A nanobody against dUTP diphosphatase from Leyella stercorea

The nanobody covered a patch of strands and loops on Leyella stercorea dUTP diphosphatase, a surface where charged side chains lay beside exposed hydrophobic ones. All structures here, and every gain, loss or tie, were computed rather than measured.

Target sequence: MEREKIVIELCGGRMPEKAHDADAAYDVFTKEDVKVLDYERYAIPLGFKIQLPKHLAAVIQPRSGMSAKGMPSQKMWNGEIIKEKRIDADVELGLIDSGYTGEVNAIVKTLGIGAFMSGDIFIPAGTKIAQMRIVEIPNTELVSGVIKIQENDDKKRGDNGFNSTGVK

Starting nanobody: EVQLVESGGGLVQPGRSLTLSCAASGFTFRDYEMGWYRQAPGKQRELVAAIYETHAYYADSVKGRFTISRDNAKNSIYLQMNSLRPEDTALYYCAATEDIDDKELYWGQGTQVTVSS

Predicted starting complex, target first:
Amino acid sequence: MEREKIVIELCGGRMPEKAHDADAAYDVFTKEDVKVLDYERYAIPLGFKIQLPKHLAAVIQPRSGMSAKGMPSQKMWNGEIIKEKRIDADVELGLIDSGYTGEVNAIVKTLGIGAFMSGDIFIPAGTKIAQMRIVEIPNTELVSGVIKIQENDDKKRGDNGFNSTGVK
Amino acid sequence: EVQLVESGGGLVQPGRSLTLSCAASGFTFRDYEMGWYRQAPGKQRELVAAIYETHAYYADSVKGRFTISRDNAKNSIYLQMNSLRPEDTALYYCAATEDIDDKELYWGQGTQVTVSS
Repeated sequence: MEREKIVIELCGGRMPEKAHDADAAYDVFTKEDVKVLDYERYAIPLGFKIQLPKHLAAVIQPRSGMSAKGMPSQKMWNGEIIKEKRIDADVELGLIDSGYTGEVNAIVKTLGIGAFMSGDIFIPAGTKIAQMRIVEIPNTELVSGVIKIQENDDKKRGDNGFNSTGVK
Repeated sequence: EVQLVESGGGLVQPGRSLTLSCAASGFTFRDYEMGWYRQAPGKQRELVAAIYETHAYYADSVKGRFTISRDNAKNSIYLQMNSLRPEDTALYYCAATEDIDDKELYWGQGTQVTVSS
């Protein structure tokens, strides 16, 4: 079966890529150095546009390694990299609809860039900052109604939270 | 336990020199950024100088007069203060940070420098 093609227009960035054909998502990269401050929100350009057909959308989402270990960053002084470090920052989940024609961004919130006395902290250009998953959009319609509670001796009632405290 | 102990403060006349020392313990010294802050009465604490490895930063108000240095064998930093002025009068604090583990600085107790005739 032939793979469906999705057009990527580069605008200063790197082509999104999978490390392996079976991977669920494409790695995406920062286009430029981004100076970061504590507790701020950034729209970080990824240097490409994507043309999605109506049955597909794209999701920008965190990478598990970055979520576990922190986001790569560099401390710079007088234009020189003097330290490499990982900072506390989260990539927000973002949905890209087929109608979006602008440059794709990753939305990043910094939670703590550390207690630095001097220099500036940058997320360098070319950082593998997030991953992009292509998703199929089912043709659905939500309707108002009352859900049916199936009485089955093996089924739990559906109001219990997964892994929540206070439920059996 | 991180400990920073300052010494070398005192009363000096304008135009004279003074050397502050900070002895550190409780962490891997070479991996930390170290620095000196000062706080004059009624003012906010301000960065004076910082050092990471061999890279040094200085506040504009002290550039050319103060020199920060680091001795990894003695787990110590120093602040050489030359051409002292009355406005350099402050409580001077040694500070340290490890940039990947903590979101706050570690502080010493401070050493008083008073520049007056």

Numbering runs sequentially along each chain, without an antibody scheme. At the start, the binder's Tyr37, Leu47, Ala50, Ala95 and Leu105 gathered around target Met117, while its Glu33, Asp99 and Lys103 formed salt bridges with target Lys75, Lys83 and Asp88, respectively. Each variant was built on and compared with the best design so far, the incumbent.

Ala50Thr/Tyr52Phe, both in CDR2, lowered predicted affinity. The alanine had rested against target Met117 and the tyrosine against target Lys83, but the variant could not be placed reliably. Either the added branch at position 50 or the missing hydroxyl at 52 could have been responsible.

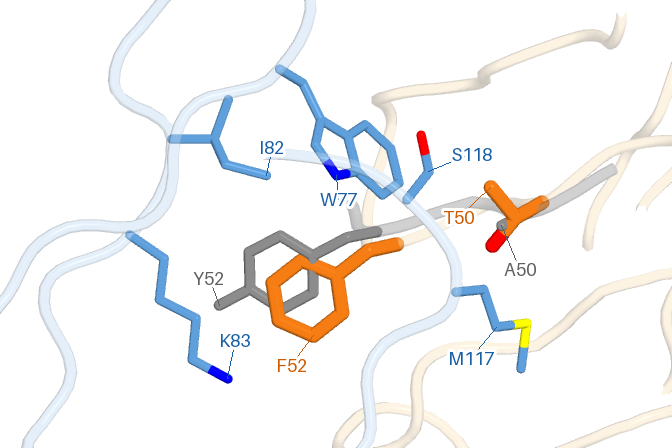
Ala50Thr/Tyr52Phe near target Trp77, Lys83 and Met117, with old side chains gray, new ones orange and target residues blue. Only one of the repeated predictions is pictured each time, with dashes for its possible hydrogen bonds; the description keeps to bonds found in a majority of the models.

With Ala95Val/Asp99Ile in CDR3, the modelled interaction got weaker. Ala95 had touched target Met117, while Asp99 had paired with target Lys83 and made a backbone hydrogen bond to Lys85. No dependable pose emerged. The branched replacements may have crowded the loop, though their effects could not be separated.

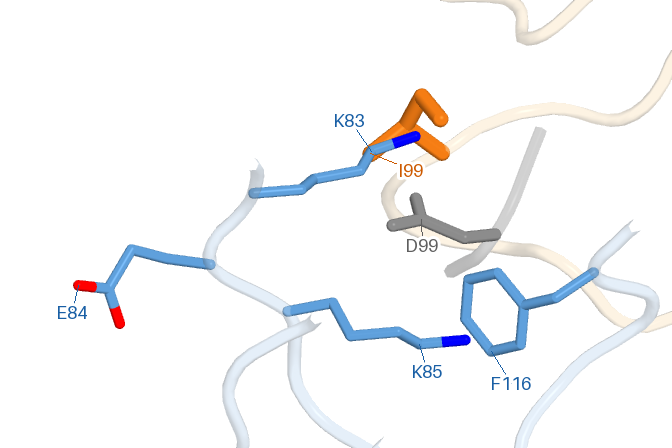
Asp99Ile, laid onto the earlier design's pose, with target Lys83, Glu84, Lys85 and Phe116.

Tyr52Asp/Ala96Leu, spanning CDR2 and CDR3, gave lower predicted affinity. The ring that had lain against target Lys83 was gone, and an alanine that only grazed target Met117 had become much larger. An aspartate might in principle pair with that lysine, but there was no trustworthy structure to show it.

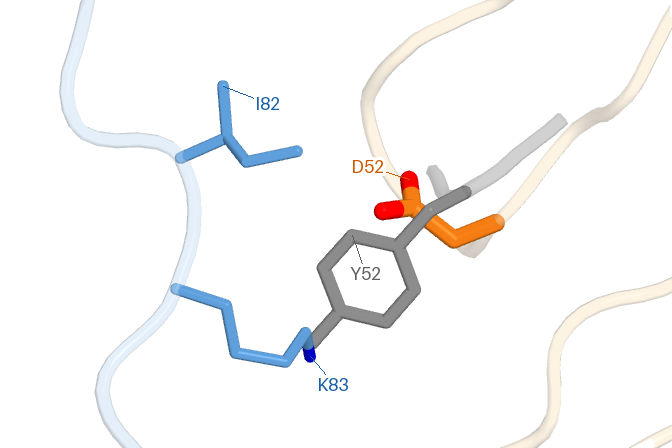
Tyr52Asp beside target Ile82 and Lys83.

Asp102Glu in CDR3 raised predicted affinity, and this variant became the incumbent. The aspartate had merely brushed target Gly114 and Ala115. Glutamate formed salt bridges with target Lys75, Lys83 and Lys85 and a hydrogen bond to the backbone of Phe116. Since the charge was unchanged, the likely advantage was reach: an extra methylene carried the carboxylate in among the lysines.

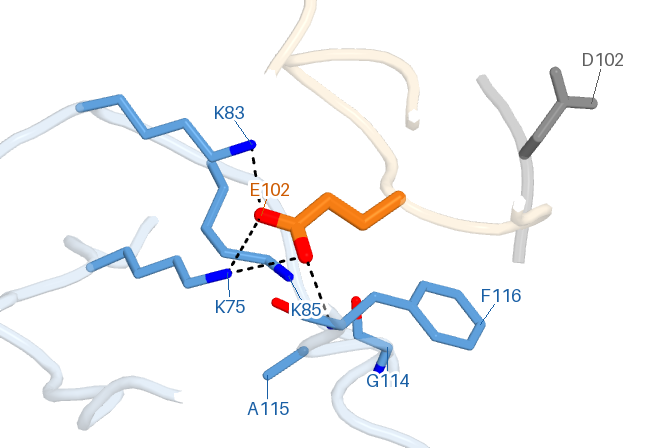
Asp102Glu, with the old binder laid onto the new pose, among target Lys75, Lys83, Lys85 and Phe116.

Next door, Asp101Arg weakened the modelled interaction. The aspartate had held no consistent contact with the target, and the variant's placement was uncertain, so contacts did not explain the loss. A positive side chain may have been unwelcome so near the target's basic residues.

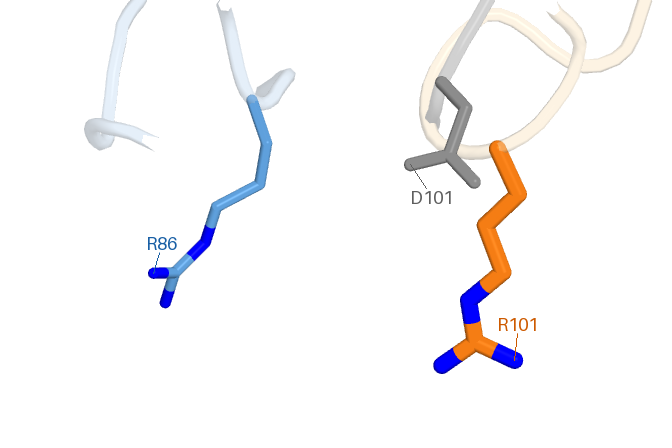
Asp101Arg, superposed on the earlier design's pose, near target Arg86.

After Glu33Asp in CDR1, predicted affinity fell sharply. In the incumbent, this glutamate had bridged to target Lys75 and Lys83; with aspartate, no convincing complex was found. Length again seemed to matter, as the shorter acid probably could not reach the lysines from the same backbone position.

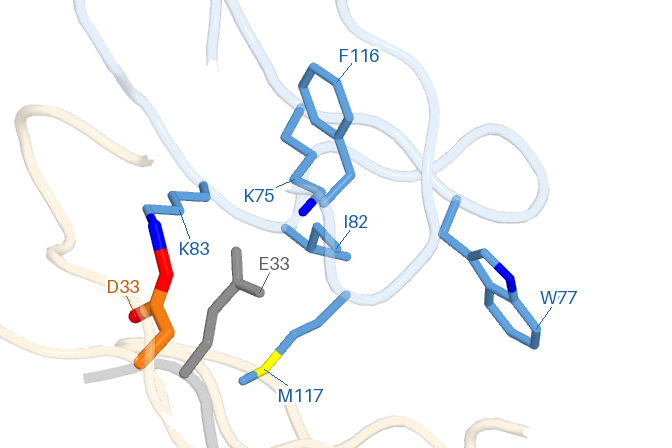
Glu33Asp with target Lys75, Trp77, Lys83 and Met117.

For Ala56Gly/Ile100Val, predicted affinity was lower. Ala56 in CDR2 had only skimmed target Trp77 and Asn78, as Ile100 in CDR3 had target Lys85 and Arg86. Such marginal contacts explained little, and the new pose was unreliable. Glycine may have loosened CDR2, but it was not tried alone.

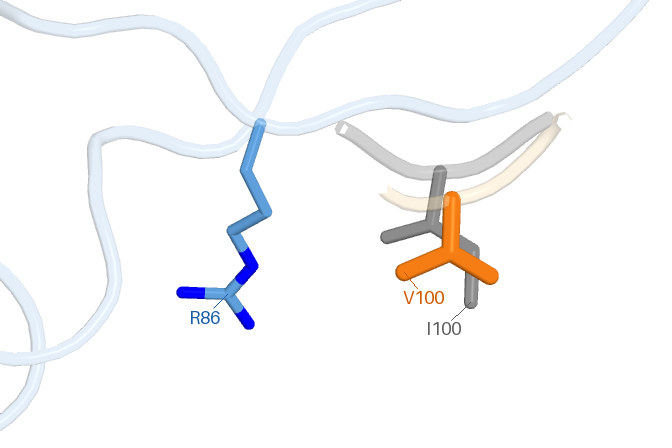
Ile100Val, overlaid on the earlier design's pose, beside target Arg86.

Tyr52Trp made the modelled interaction weaker. The incumbent's tyrosine had nestled against target Trp77, Ile82 and Lys83. Tryptophan kept the aromatic character but yielded no well-defined pose, which suggested that its larger ring system did not suit the space.

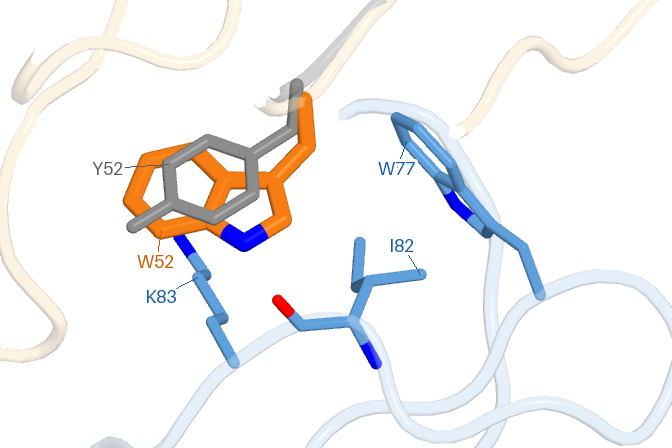
Tyr52Trp, laid onto the earlier design's pose, with target Trp77, Ile82 and Lys83.

Glu102Leu brought a large fall in predicted affinity. Leucine, though similar in size, could supply neither the salt bridges to the target lysines nor the hydrogen bond to the target's Phe116 backbone, and the binder could no longer be positioned with confidence. Evidently the site called for a carboxylate as well as reach.

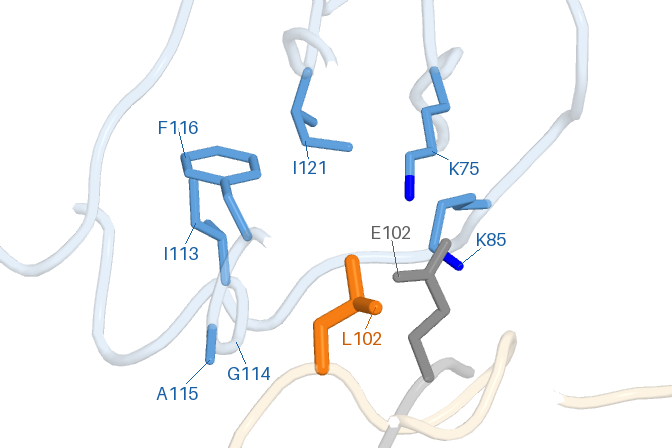
Glu102Leu among target Lys75, Lys85, Gly114 and Phe116.

With Lys103Trp in CDR3, the modelled interaction became much weaker. The lysine had made only glancing contact with target Phe116 in the incumbent, too little to explain the drop, and the variant gave no credible pose. Its earlier pairing with target Asp88 hinted that a flexible cation belonged here more than a bulky ring.

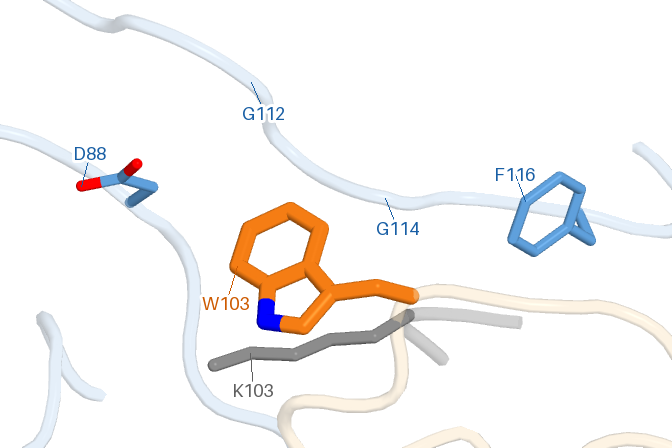
Lys103Trp, superposed on the earlier design's pose, near target Asp88, Gly114 and Phe116.

Asp99Ala/Ile100Thr gave higher predicted affinity, and both edits were carried forward alongside Glu102. In the incumbent, Asp99 had offered target Lys83 only a backbone hydrogen bond; alanine kept that bond and also packed against the lysine. Threonine, like isoleucine, scarcely met target Lys85 and Arg86. Shedding an unpaired acid may have helped, as may a more polar residue at 100, but neither edit was isolated.

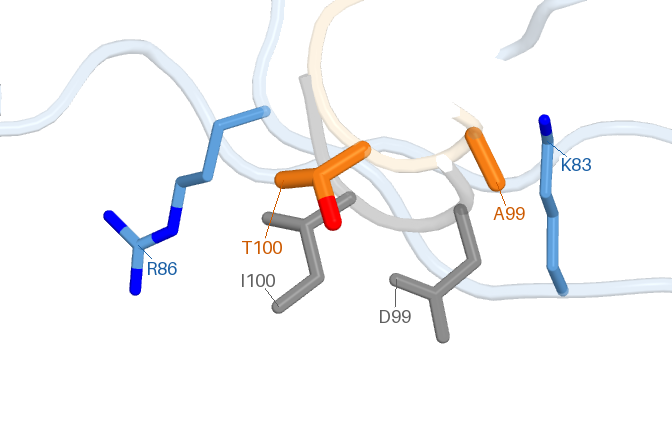
Asp99Ala/Ile100Thr beside target Lys83 and Arg86.

Ala50Tyr left predicted affinity far lower. The alanine's methyl group had been tucked against target Trp77 and Met117. A phenolic ring probably had no room there, consistent with the lack of any reliable arrangement of the two proteins.

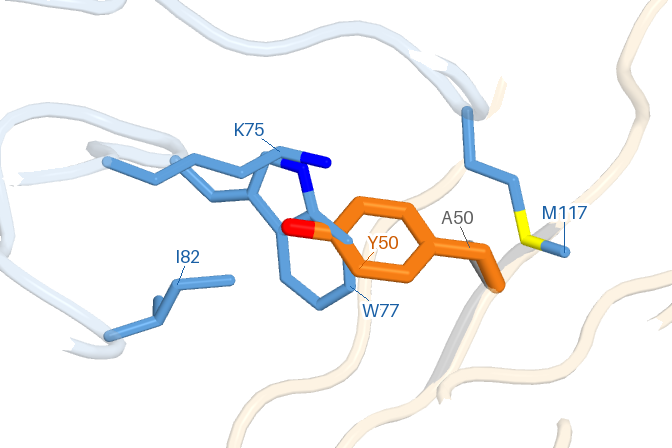
Ala50Tyr, overlaid on the earlier design's pose, with target Lys75, Trp77, Ile82 and Met117.

Glu33Trp greatly weakened the modelled interaction. Glutamate had combined salt bridges to target Lys75 and Lys83 with packing against Trp77 and Met117. The variant's pose was unresolved, but an indole could not replace the charge and was probably too bulky. Together with Glu33Asp, this pointed to a specific need for glutamate.

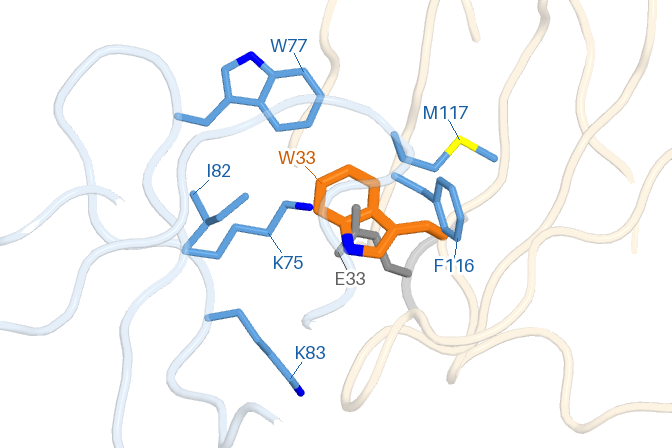
Glu33Trp among target Lys75, Trp77, Lys83 and Met117.

Ala99Gly left predicted affinity essentially unchanged, so the incumbent kept its alanine. Glycine lost the packing against target Lys83 but preserved the backbone hydrogen bond, suggesting that the main chain mattered more here than the methyl group.

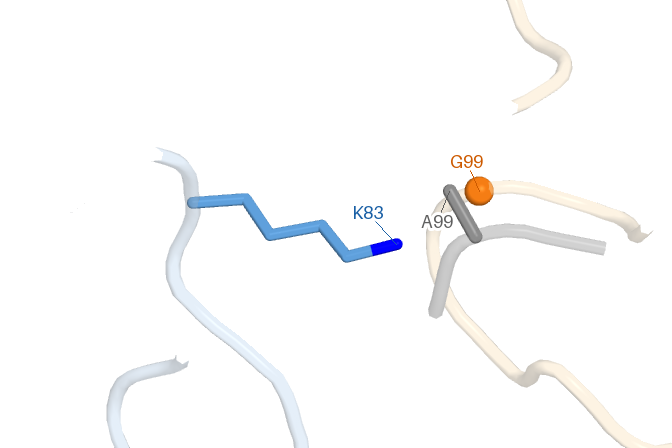
Ala99Gly next to target Lys83.

With Ala96Leu/Lys103Arg, predicted affinity fell steeply. Locally little changed: leucine still only grazed target Met117, and arginine retained the salt bridge that Lys103 made to target Asp88 in this incumbent. The binder as a whole shifted, however. Its Glu98 gained salt bridges to target Lys83 and Lys85 and its Leu105 met Met117, while its Glu33, Leu47 and Ala50 lost their packing on that methionine. The new contacts apparently could not make up for this loss, and either edit might have caused the shift.

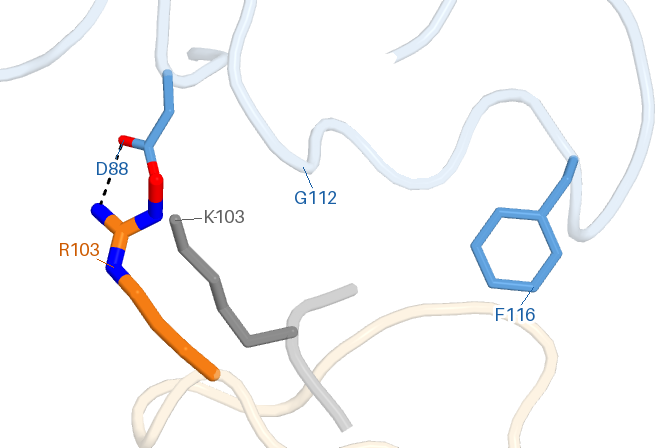
Lys103Arg with target Asp88, Gly112 and Phe116.

Asp101Tyr strengthened the modelled interaction and was kept. The aspartate had lightly touched target Lys85, Ile113 and Gly114, whereas tyrosine lay against target Arg86, a residue whose flat, charged end suits aromatic partners. The binder's Thr100 also gained a main-chain hydrogen bond with the Arg86 backbone, and its Glu102 exchanged the salt bridge to target Lys85 for packing. The benefit may have come from both the ring and the resettled loop.

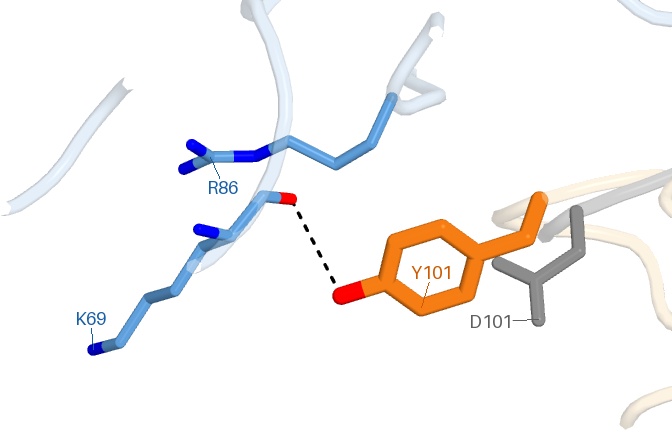
Asp101Tyr with target Lys69 and Arg86.

The best design overall thus carried Asp99Ala/Ile100Thr/Asp101Tyr/Asp102Glu, all in CDR3. Its predicted affinity was far higher than that of the start, and its interface was modelled with moderate confidence.

Final nanobody: EVQLVESGGGLVQPGRSLTLSCAASGFTFRDYEMGWYRQAPGKQRELVAAIYETHAYYADSVKGRFTISRDNAKNSIYLQMNSLRPEDTALYYCAATEATYEKELYWGQGTQVTVSS

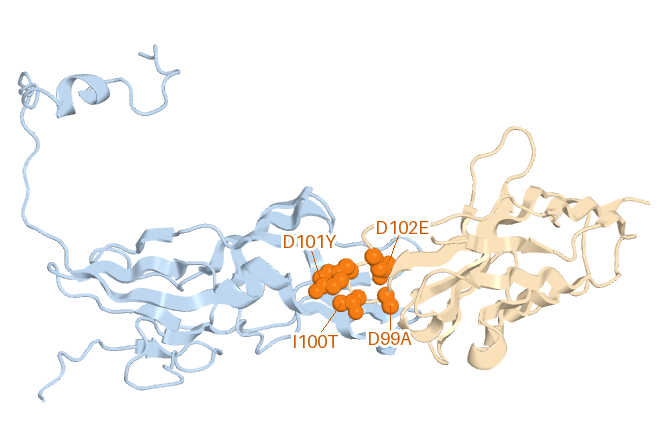
The whole final complex, with the target pale blue, the binder pale orange and side chains that differ from the start as orange spheres.

The predictions favored, above all, glutamates at binder positions 33 and 102, long enough to reach target Lys75 and Lys83. They also favored close packing around target Met117 and Trp77, supplied by a small Ala50 together with the binder's Tyr37, Leu47, Tyr52, His55 and Tyr57. In CDR3, they preferred a small residue at 99 that preserved the backbone bond to target Lys83, threonine and tyrosine at 100 and 101 against target Arg86, and lysine at 103 facing target Asp88, although the threonine was never assessed alone.

On the same computed evidence, the things to avoid were shorter acids or hydrophobic side chains at binder positions 33 and 102, added bulk at 50, 52 or 103, arginine at 101, and changes that disturbed the packing around target Met117, even when they brought new salt bridges.